Student: The target is a DUF465 domain-containing protein from Gammaproteobacteria: MSTAAAALNINPLFLRHDLMIELGRLDMVIEDARSRQQTPQNELVVQLETRRARINEALSRLPA

The starting antibody Fv is: VH: EVQLVQSGAEVKKPGSSVKVSCKASGYTLKTYYTSWVRQAPGQGLEWMGVINPLIRVINYAQKFQGRVTITADESTSTAYMELSSLRSEDTAVYYCARARKAGSLDLAYWGQGTLVTVSS VL: NFMLTQPHSVSESPGKTVTISCTRSSGSIGSDSVQWYQQRPGSAPTTVIYEDNKRPSGVPDRFSGSIDSSSNSASLTISGLKTEDEADYYCQSADSIKIVVVFGGGTKLTVL

A model of the two together, with the target as the first chain:
């Protein structure tokens, strides 16, 4: 049985690993920014939180 | 086996637009950051913007904000860069480039370049 | 955004060693990875160093990269210079928070 990742020419372990690294860095920056700004009105923080949500969405769609 | 093949050279008049294509093969286009970079004759590399369709990120260098549009069509495995309101100083070789990893912003694989000449 | 500053040109004799600097104007050089690209006339750039000090397959080990936090700079070092190393060299980094790519101004290496 072939996997969906093989059909898409993607190695899901490599993609998951790369996305998890970006997510971890992003989490650190958001937490640091919240400590200083403490406001959802900061456009940069909102953009970072949106990107985090999109990365989590992409991760949730990868096969286990 | 990763390849980026760009559309051919173009000659444009001032005030017009150009749309350069970048056909990706050997990988799934949407999973990587794809940047657009230009180089005017005798000048250095100038980043124009980037797209990552998987996580729905598009960002442009401030110099080009309002004039550049970067898109991707996964069904044809092709990225596009459109630059409007062309001026003579937009004469350059335009490159697309893909990052090494899904989360990185380096330029590991480059297209062959597309010469755009803007002249009256 | 920050800037990356490189010398405009460097020169050195075959067999010798050259170092090209890349100084970051604001924020830490260590905040994001540094890449180095080689570009010969008429060709697209190619990577000689990625992630500060790593070489892609096919790049000789006489190319090395390093980071100096105290001067807030990156360096490309080419030992055993060959005439084929004559090219333009660009450093590149990013602001992965704002999603911005930054190139240095480029350095013309002459091997004489």
């Amino acid at each position: 049985m072939s996997t969906a990742a093989a059909a898409l020419n993607i190695n899901p372990l490599f993609l998951r690993h790369d996305l998890m690294i970006e997510l971890g860095r992003l989490d650190m920056v958001i937490e640091d920014a919240r400590s200083r700004q403490q406001t959802p009105q900061n456009e940069l923080v909102v953009q970072l939180e949106t990107r985090r949500a999109r990365i989590n969405e992409a991760l949730s769609r990868l096969p286990a | 086996e990763v390849q980026l093949v760009q559309s051919g050279a173009e000659v444009k008049k001032p005030g017009s637009s150009v749309k350069v294509s970048c056909k990706a093969s050997g990988y799934t286009l949407k999973t990587y950051y794809t940047s657009w970079v230009r180089q005017a004759p005798g000048q250095g590399l100038e980043w124009m913007g980037v797209i990552n369709p998987l996580i729905r990120v598009i960002n442009y260098a401030q110099k080009f904000q309002g004039r550049v549009t970067i898109t991707a069509d996964e069904s044809t495995s092709t990225a596009y860069m459109e630059l409007s309101s062309l001026r003579s100083e937009d004469t350059a070789v335009y490159y697309c480039a893909r990052a090494r990893k899904a989360g990185s912003l380096d330029l590991a694989y480059w297209g062959q370049g597309t010469l755009v000449t803007v002249s009256s | 955004n920050f800037m990356l500053t490189q010398p405009h040109s460097v020169s050195e004799s075959p067999g010798k060693t050259v170092t090209i600097s890349c100084t970051r104007s604001s924020g830490s050089i260590g905040s994001d990875s540094v890449q180095w690209y080689q570009q010969r006339p008429g060709s697209a750039p190619t990577t000689v160093i990625y992630e500060d000090n790593k070489r892609p397959s096919g790049v000789p080990d006489r190319f090395s990269g390093s980071i100096d936090s105290s001067s807030n700079s990156a360096s490309l070092t080419i030992s055993g210079l060959k005439t084929e190393d004559e090219a333009d060299y660009y450093c590149q980094s990013a602001d992965s928070i704002k999603i911005v790519v930054v190139f240095g101004g480029g350095t013309k290496l002459t091997v004489l």

Tutor: Every structure and outcome here is a computed prediction, with nothing measured in a lab.

Student: Numbering sequentially along the heavy (H:) and light (L:) chains, say whether H:Thr28 to Asp with L:Ser96 to Arg raises binding.

Tutor: It doesn't; predicted binding is about flat, so the start remains the baseline. Either residue at H:28 rests against target Ile10. L:Arg96 gains a salt bridge to target Glu22, but loses serine's hydrogen bond to target Arg25 and puts a like charge beside it. H:Tyr33 also loses its hydrogen bond to that glutamate, so gains and losses may cancel.

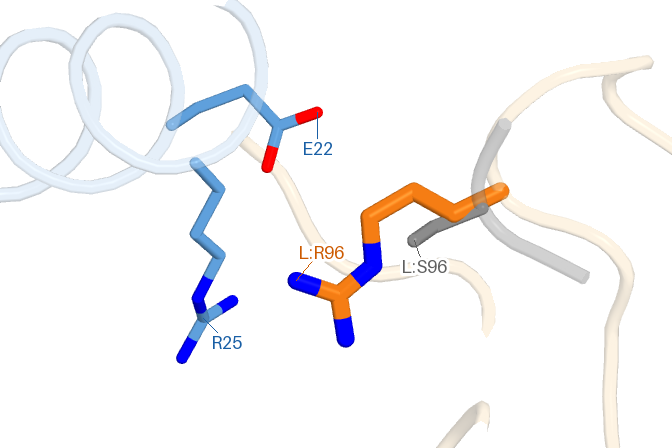
L:Ser96 to Arg near target Glu22 and Arg25, with the old side chain gray, the new one orange and target residues blue. Each close-up shows one of several predicted models, with close polar atoms joined by dashes; the discussion ignores those that don't recur across predictions.

Student: What happens to binding with H:Thr28 to Arg and H:Lys101 to Arg?

Tutor: It is predicted to rise, and this becomes the baseline. H:Arg28 trades contact with target Ile10 for Leu8 and Asn9, hydrogen bonding to Asn9 and the Ala5 backbone. H:Arg101 adds a salt bridge to target Asp18, where lysine only made contact, though H:Ala102 loses its backbone hydrogen bond there. Either arginine could account for the gain.

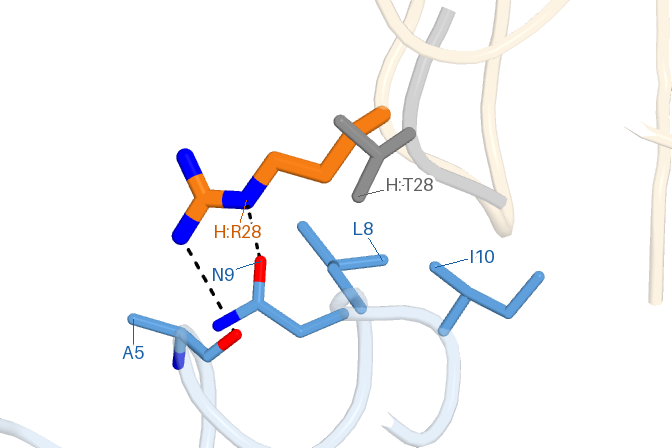
H:Thr28 to Arg with target Ala5, Leu8, Asn9 and Ile10.

Student: Is the variant with H:Tyr27 to Phe, H:Tyr33 to Asn and H:Ile55 to Gln an improvement?

Tutor: No, it's a large predicted step backward. In the baseline, H:Tyr27 grazes target Leu8, H:Tyr33 hydrogen bonds to target Glu22, and H:Ile55 lies against target Arg51, Arg54 and Ile55. Asparagine may fall short, and polar glutamine may pack poorly, but the variant has no reliable placement to check.

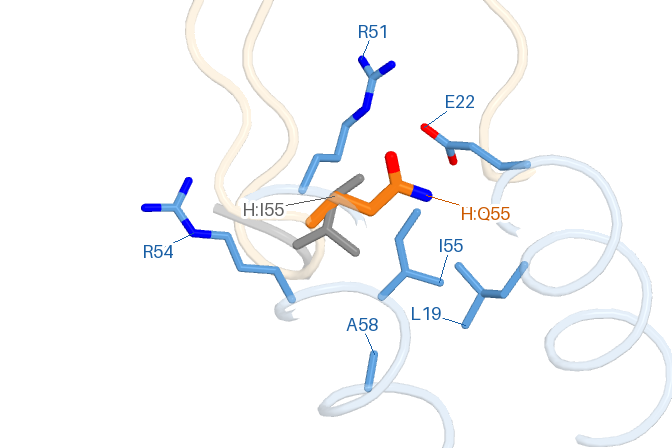
H:Ile55 to Gln, overlaid on the baseline pose, with target Leu19, Glu22, Arg51, Arg54, Ile55 and Ala58.

Student: Say whether H:Thr31 to Leu, L:Ser31 to Lys and L:Ile97 to Phe raise binding.

Tutor: They don't; predicted binding drops sharply, and the new contacts are uncertain. H:Thr31 only brushes the target, while L:Ser31 makes a backbone hydrogen bond with target Arg25. L:Ile97 fits against target Val29 and Leu48, where a rigid ring may be too bulky.

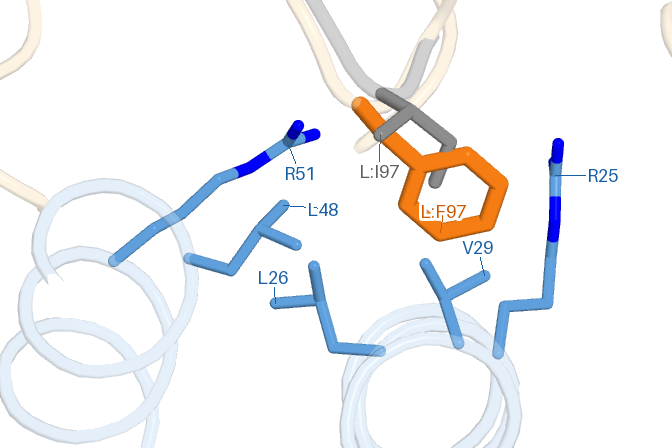
L:Ile97 to Phe with target Arg25, Leu26, Val29, Leu48 and Arg51.

Student: What happens with H:Ala102 to Gly and L:Ser96 to Glu?

Tutor: Binding is expected to fall steeply, with no dependable pose. H:Ala102 lightly touches target Leu15 and Asp18, and L:Ser96 hydrogen bonds to target Arg25 and Arg51. Glutamate looks well matched to those arginines, so the contacts don't explain the loss.

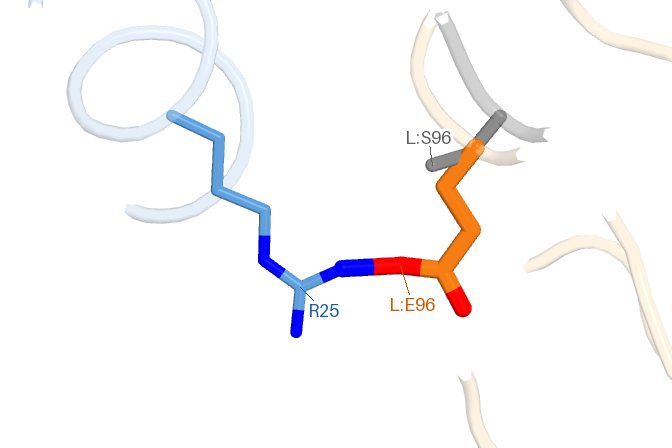
L:Ser96 to Glu beside target Arg25.

Student: Is L:Ser31 to Gly with L:Ile97 to Trp an improvement on the baseline?

Tutor: No, it's predicted to be far worse, and its position on the target is unresolved. Tryptophan may crowd the patch at target Val29 and Leu48 that isoleucine covers. Both aromatic variants also change L:Ser31, however, so the rings can't take sole blame.

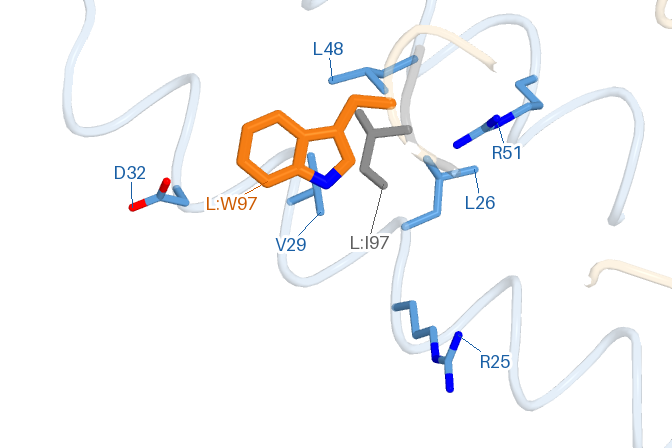
L:Ile97 to Trp with target Arg25, Leu26, Val29, Asp32, Leu48 and Arg51.

Student: Say whether H:Tyr32 to Thr with H:Gly103 to Ala raises binding.

Tutor: It doesn't; modelled binding is about level, and the baseline stays. H:Thr32 gives up a faint contact with target Ile10, while H:Ala103 meets target Glu22 more fully than glycine does. The pose shifts, costing the hydrogen bonds from H:Arg28 to target Asn9 and H:Tyr33 to target Glu22, which may offset the added packing.

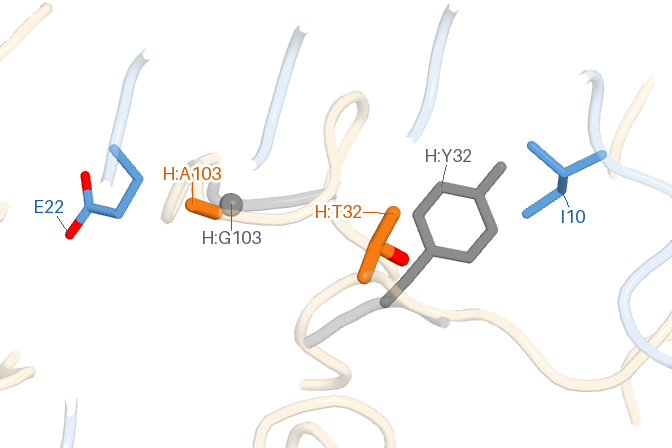
H:Gly103 to Ala and H:Tyr32 to Thr with target Ile10 and Glu22.

Student: What happens with H:Leu54 to Lys and L:Asp32 to Gly?

Tutor: Predicted binding goes far down, leaving no trustworthy pose. H:Leu54 sits on a hydrophobic patch of target Leu15, Leu19 and Ala58, where burying a charge is probably costly. Glycine also removes the carboxylate that pairs L:Asp32 with target Arg25.

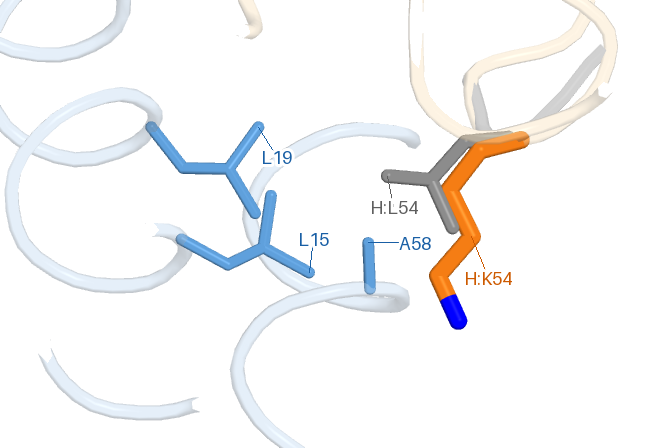
H:Leu54 to Lys, overlaid on the baseline pose, with target Leu15, Leu19 and Ala58.

Student: Is H:Ile55 to Val with H:Val57 to Gln an improvement?

Tutor: No, it's a large computed setback, with no clear placement. Both original residues lean on target Arg51, and H:Ile55 also reaches target Arg54 and Ile55. Arginine's carbon stem offers a packing surface, which a shorter side chain and a more polar one may cover less well.

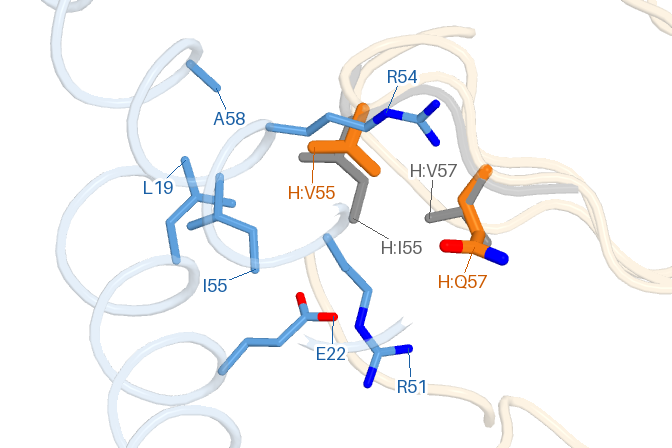
H:Ile55 to Val and H:Val57 to Gln, overlaid on the baseline pose, with target residues including Arg51, Arg54 and Ile55.

Student: Say whether H:Ala102 to Leu, L:Ser31 to Asn and L:Ile97 to Glu raise binding.

Tutor: They don't; they greatly lower predicted binding, and the new contacts can't be trusted. Glutamate would bring a charge to nonpolar target Val29 and Leu48. Leucine might also crowd target Asp18, and asparagine might disturb the backbone bond with target Arg25.

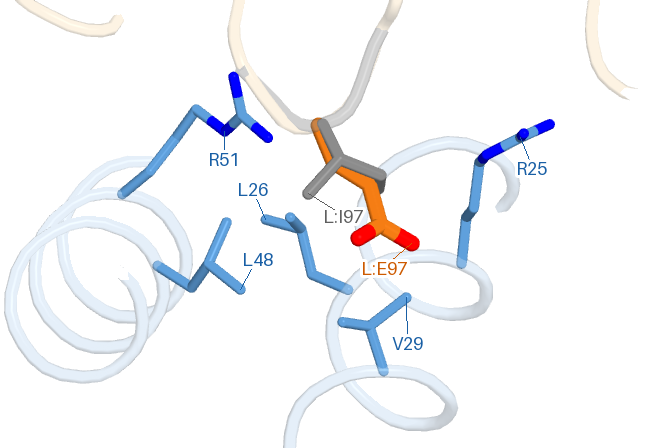
L:Ile97 to Glu, overlaid on the baseline pose, with target Arg25, Leu26, Val29, Leu48 and Arg51.

Student: What happens with H:Arg56 to Glu and L:Ile99 to Leu?

Tutor: Binding is expected to go up, making this the baseline. H:Arg56 pairs with target Glu57 but sits near positive target Arg54; glutamate forms a salt bridge with that arginine instead. L:Leu99 keeps isoleucine's contact with target Arg51. Either relief of repulsion or a better leucine fit could be responsible.

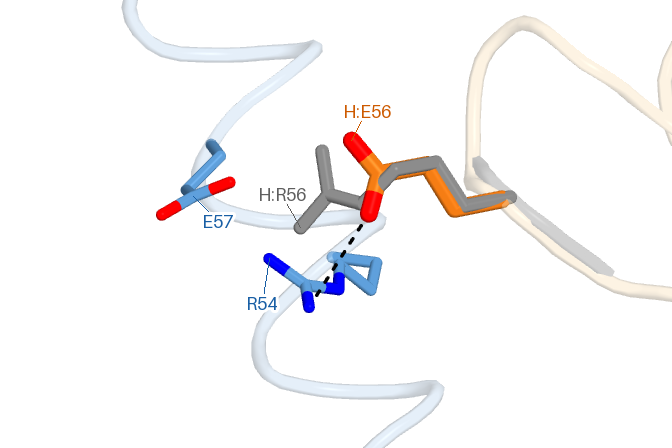
H:Arg56 to Glu with target Arg54 and Glu57.

Student: Is the variant with H:Thr31 to Asn, H:Glu56 to Arg and H:Gly103 to Tyr an improvement?

Tutor: Yes, a predicted improvement, and it becomes the baseline. H:Tyr103 spreads across target Asp18, Ile21 and Glu22, where glycine hardly reaches the last. H:Asn31 settles against target Leu15, and H:Arg56 again pairs with target Glu57. As the pose shifts, H:Ala102 regains its backbone bond to target Asp18 and L:Ile97 reaches target Leu44, while H:Arg28 leaves target Leu8 and Asn9. Tyrosine's added surface plausibly helps, but its effect isn't isolated.

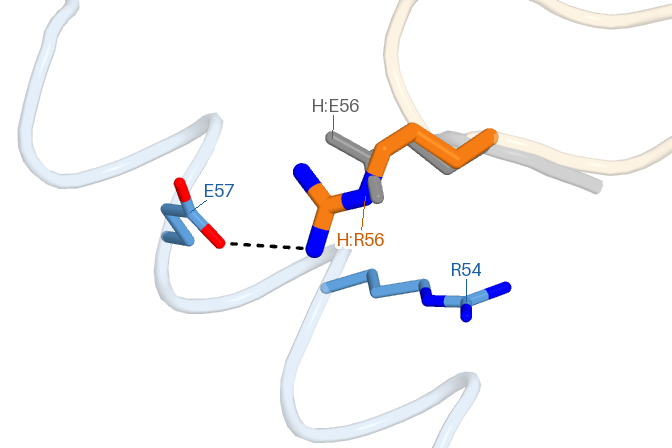
H:Glu56 to Arg with target Arg54 and Glu57.

Student: Say whether H:Asn31 to Val, H:Arg56 to Glu and H:Arg101 to Lys raise binding.

Tutor: They don't; computed binding is much lower. H:Val31 adds contact with target Ile10 and H:Glu56 pairs with target Arg54, but H:Lys101 loses the salt bridge to target Asp18. H:Leu54 also loses target Leu19. Arginine's longer reach and broad charged tip may suit that aspartate better.

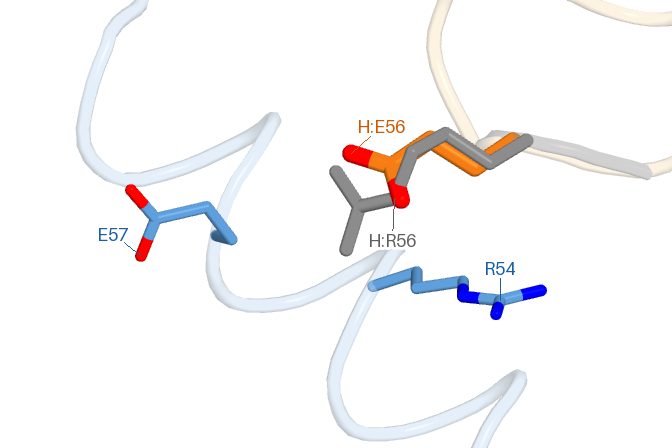
H:Arg56 to Glu beside target Arg54 and Glu57.

Student: What happens with H:Ile55 to Phe and L:Ser96 to Met?

Tutor: Modelled binding falls a long way, without a credible pose. Phenylalanine may not fit where isoleucine meets target Arg54 and Ile55, and methionine lacks serine's hydroxyl for hydrogen bonding to target Arg25.

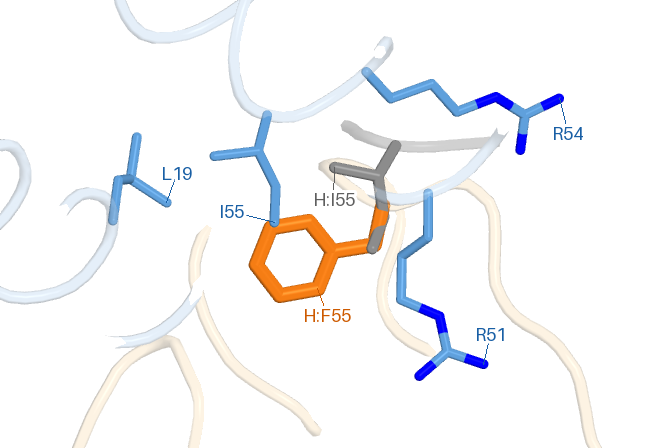
H:Ile55 to Phe with target Leu19, Arg51, Arg54 and Ile55.

Student: Do H:Arg56 to Glu, H:Tyr103 to Phe and L:Lys98 to Leu improve on the baseline?

Tutor: No, they're a predicted step backward. H:Glu56 pairs with target Arg54, and L:Leu98 gains only a glancing contact with target Leu44. H:Phe103 touches target Leu19 instead of Ile21, the pose shifts, and H:Arg101 loses its salt bridge to target Asp18. Tyrosine's hydroxyl may help orient that loop.

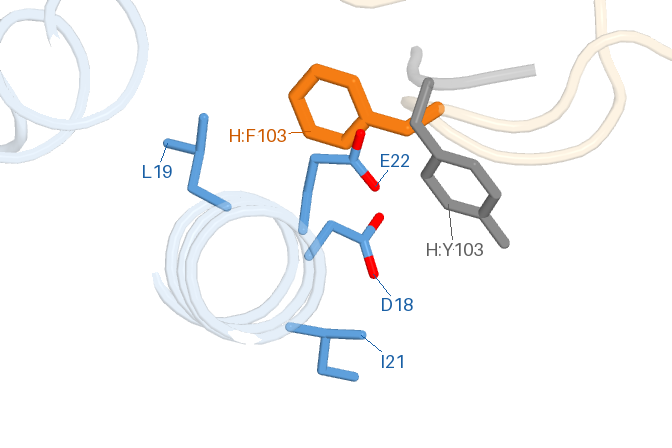
H:Tyr103 to Phe with target Asp18, Leu19, Ile21 and Glu22.

Student: Say whether H:Arg56 to Glu, H:Arg101 to Lys and H:Ala102 to Leu raise binding.

Tutor: They don't; predicted binding drops heavily. In a shifted pose, H:Lys101 has no lasting contact, and H:Leu102 gains target Leu19 but loses the backbone bond to target Asp18. H:Glu56 lies near negative target Glu57 with no salt bridge. Losing both polar links to that aspartate probably contributes.

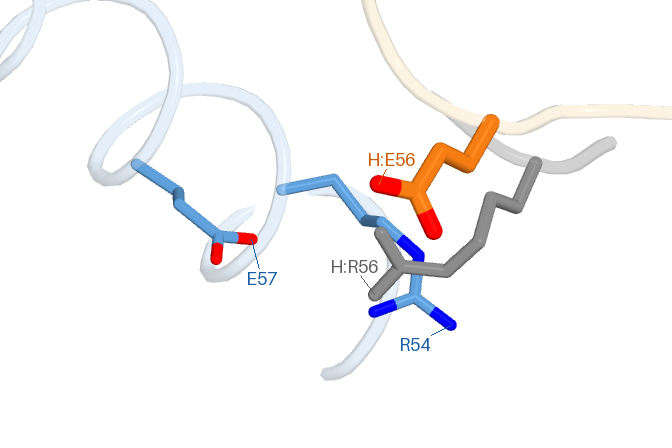
H:Arg56 to Glu near target Arg54 and Glu57.

Student: What happens with L:Ile97 to Thr and L:Leu99 to Phe?

Tutor: Binding is expected to weaken greatly, and the arrangement is uncertain. Smaller, polar threonine would cover less of target Val29, Leu44 and Leu48, while phenylalanine may be too large for leucine's place against target Arg51.

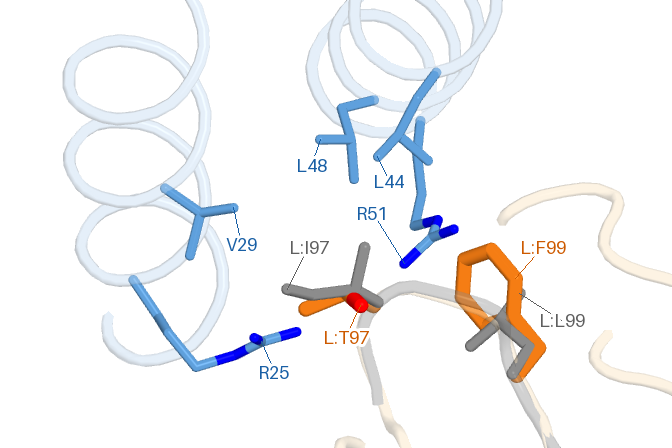
L:Ile97 to Thr and L:Leu99 to Phe, overlaid on the baseline pose, with target Arg25, Val29, Leu44, Leu48 and Arg51.

Student: Is the variant with H:Leu54 to Ile, H:Ile55 to Gln and H:Arg56 to Asp an improvement?

Tutor: No, it's predicted to be much worse, with no convincing placement. Isoleucine changes the branching against target Leu15, Leu19 and Ala58, glutamine brings polarity to target Ile55, and aspartate could repel target Glu57, arginine's partner. Any of these may matter.

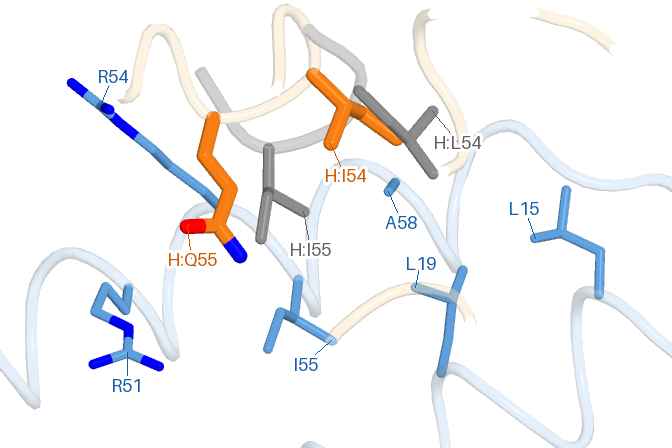
H:Leu54 to Ile and H:Ile55 to Gln with target Leu15, Leu19, Arg51, Arg54, Ile55 and Ala58.

Student: Which design is best overall?

Tutor: The one carrying H:Thr28 to Arg, H:Thr31 to Asn, H:Lys101 to Arg, H:Gly103 to Tyr and L:Ile99 to Leu. Its interface is confidently modelled, and its predicted binding is far better than the start's.

Its sequence is: VH: EVQLVQSGAEVKKPGSSVKVSCKASGYRLKNYYTSWVRQAPGQGLEWMGVINPLIRVINYAQKFQGRVTITADESTSTAYMELSSLRSEDTAVYYCARARRAYSLDLAYWGQGTLVTVSS VL: NFMLTQPHSVSESPGKTVTISCTRSSGSIGSDSVQWYQQRPGSAPTTVIYEDNKRPSGVPDRFSGSIDSSSNSASLTISGLKTEDEADYYCQSADSIKLVVVFGGGTKLTVL

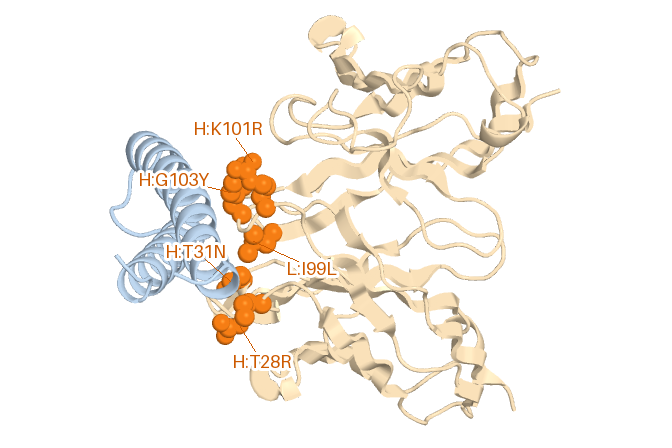
The whole final complex, with the target pale blue, the binder pale orange and side chains that differ from the start as orange spheres.

Student: What does this target want from a binder?

Tutor: The predictions favor closely fitting aliphatic side chains on its helices: H:Leu54 on target Leu15, Leu19 and Ala58; H:Ile55 on target Arg54 and Ile55; L:Ile97 on target Val29, Leu44 and Leu48; and L:Leu99 on target Arg51.

Around target Asp18, they favor a salt bridge from H:Arg101, a backbone hydrogen bond from small H:Ala102 and broad packing from H:Tyr103, with H:Asn31 against target Leu15. Small, polar L:Ser96 suits target Arg25. The charge preference at H:56 is unsettled, since arginine and glutamate each appear in an improved variant.

Because the edits come in groups, individual effects remain inferences. Still, the predictions argue against adding charge, polarity or aromatic bulk at the aliphatic positions, shortening H:Ile55, or giving up the salt bridge to target Asp18.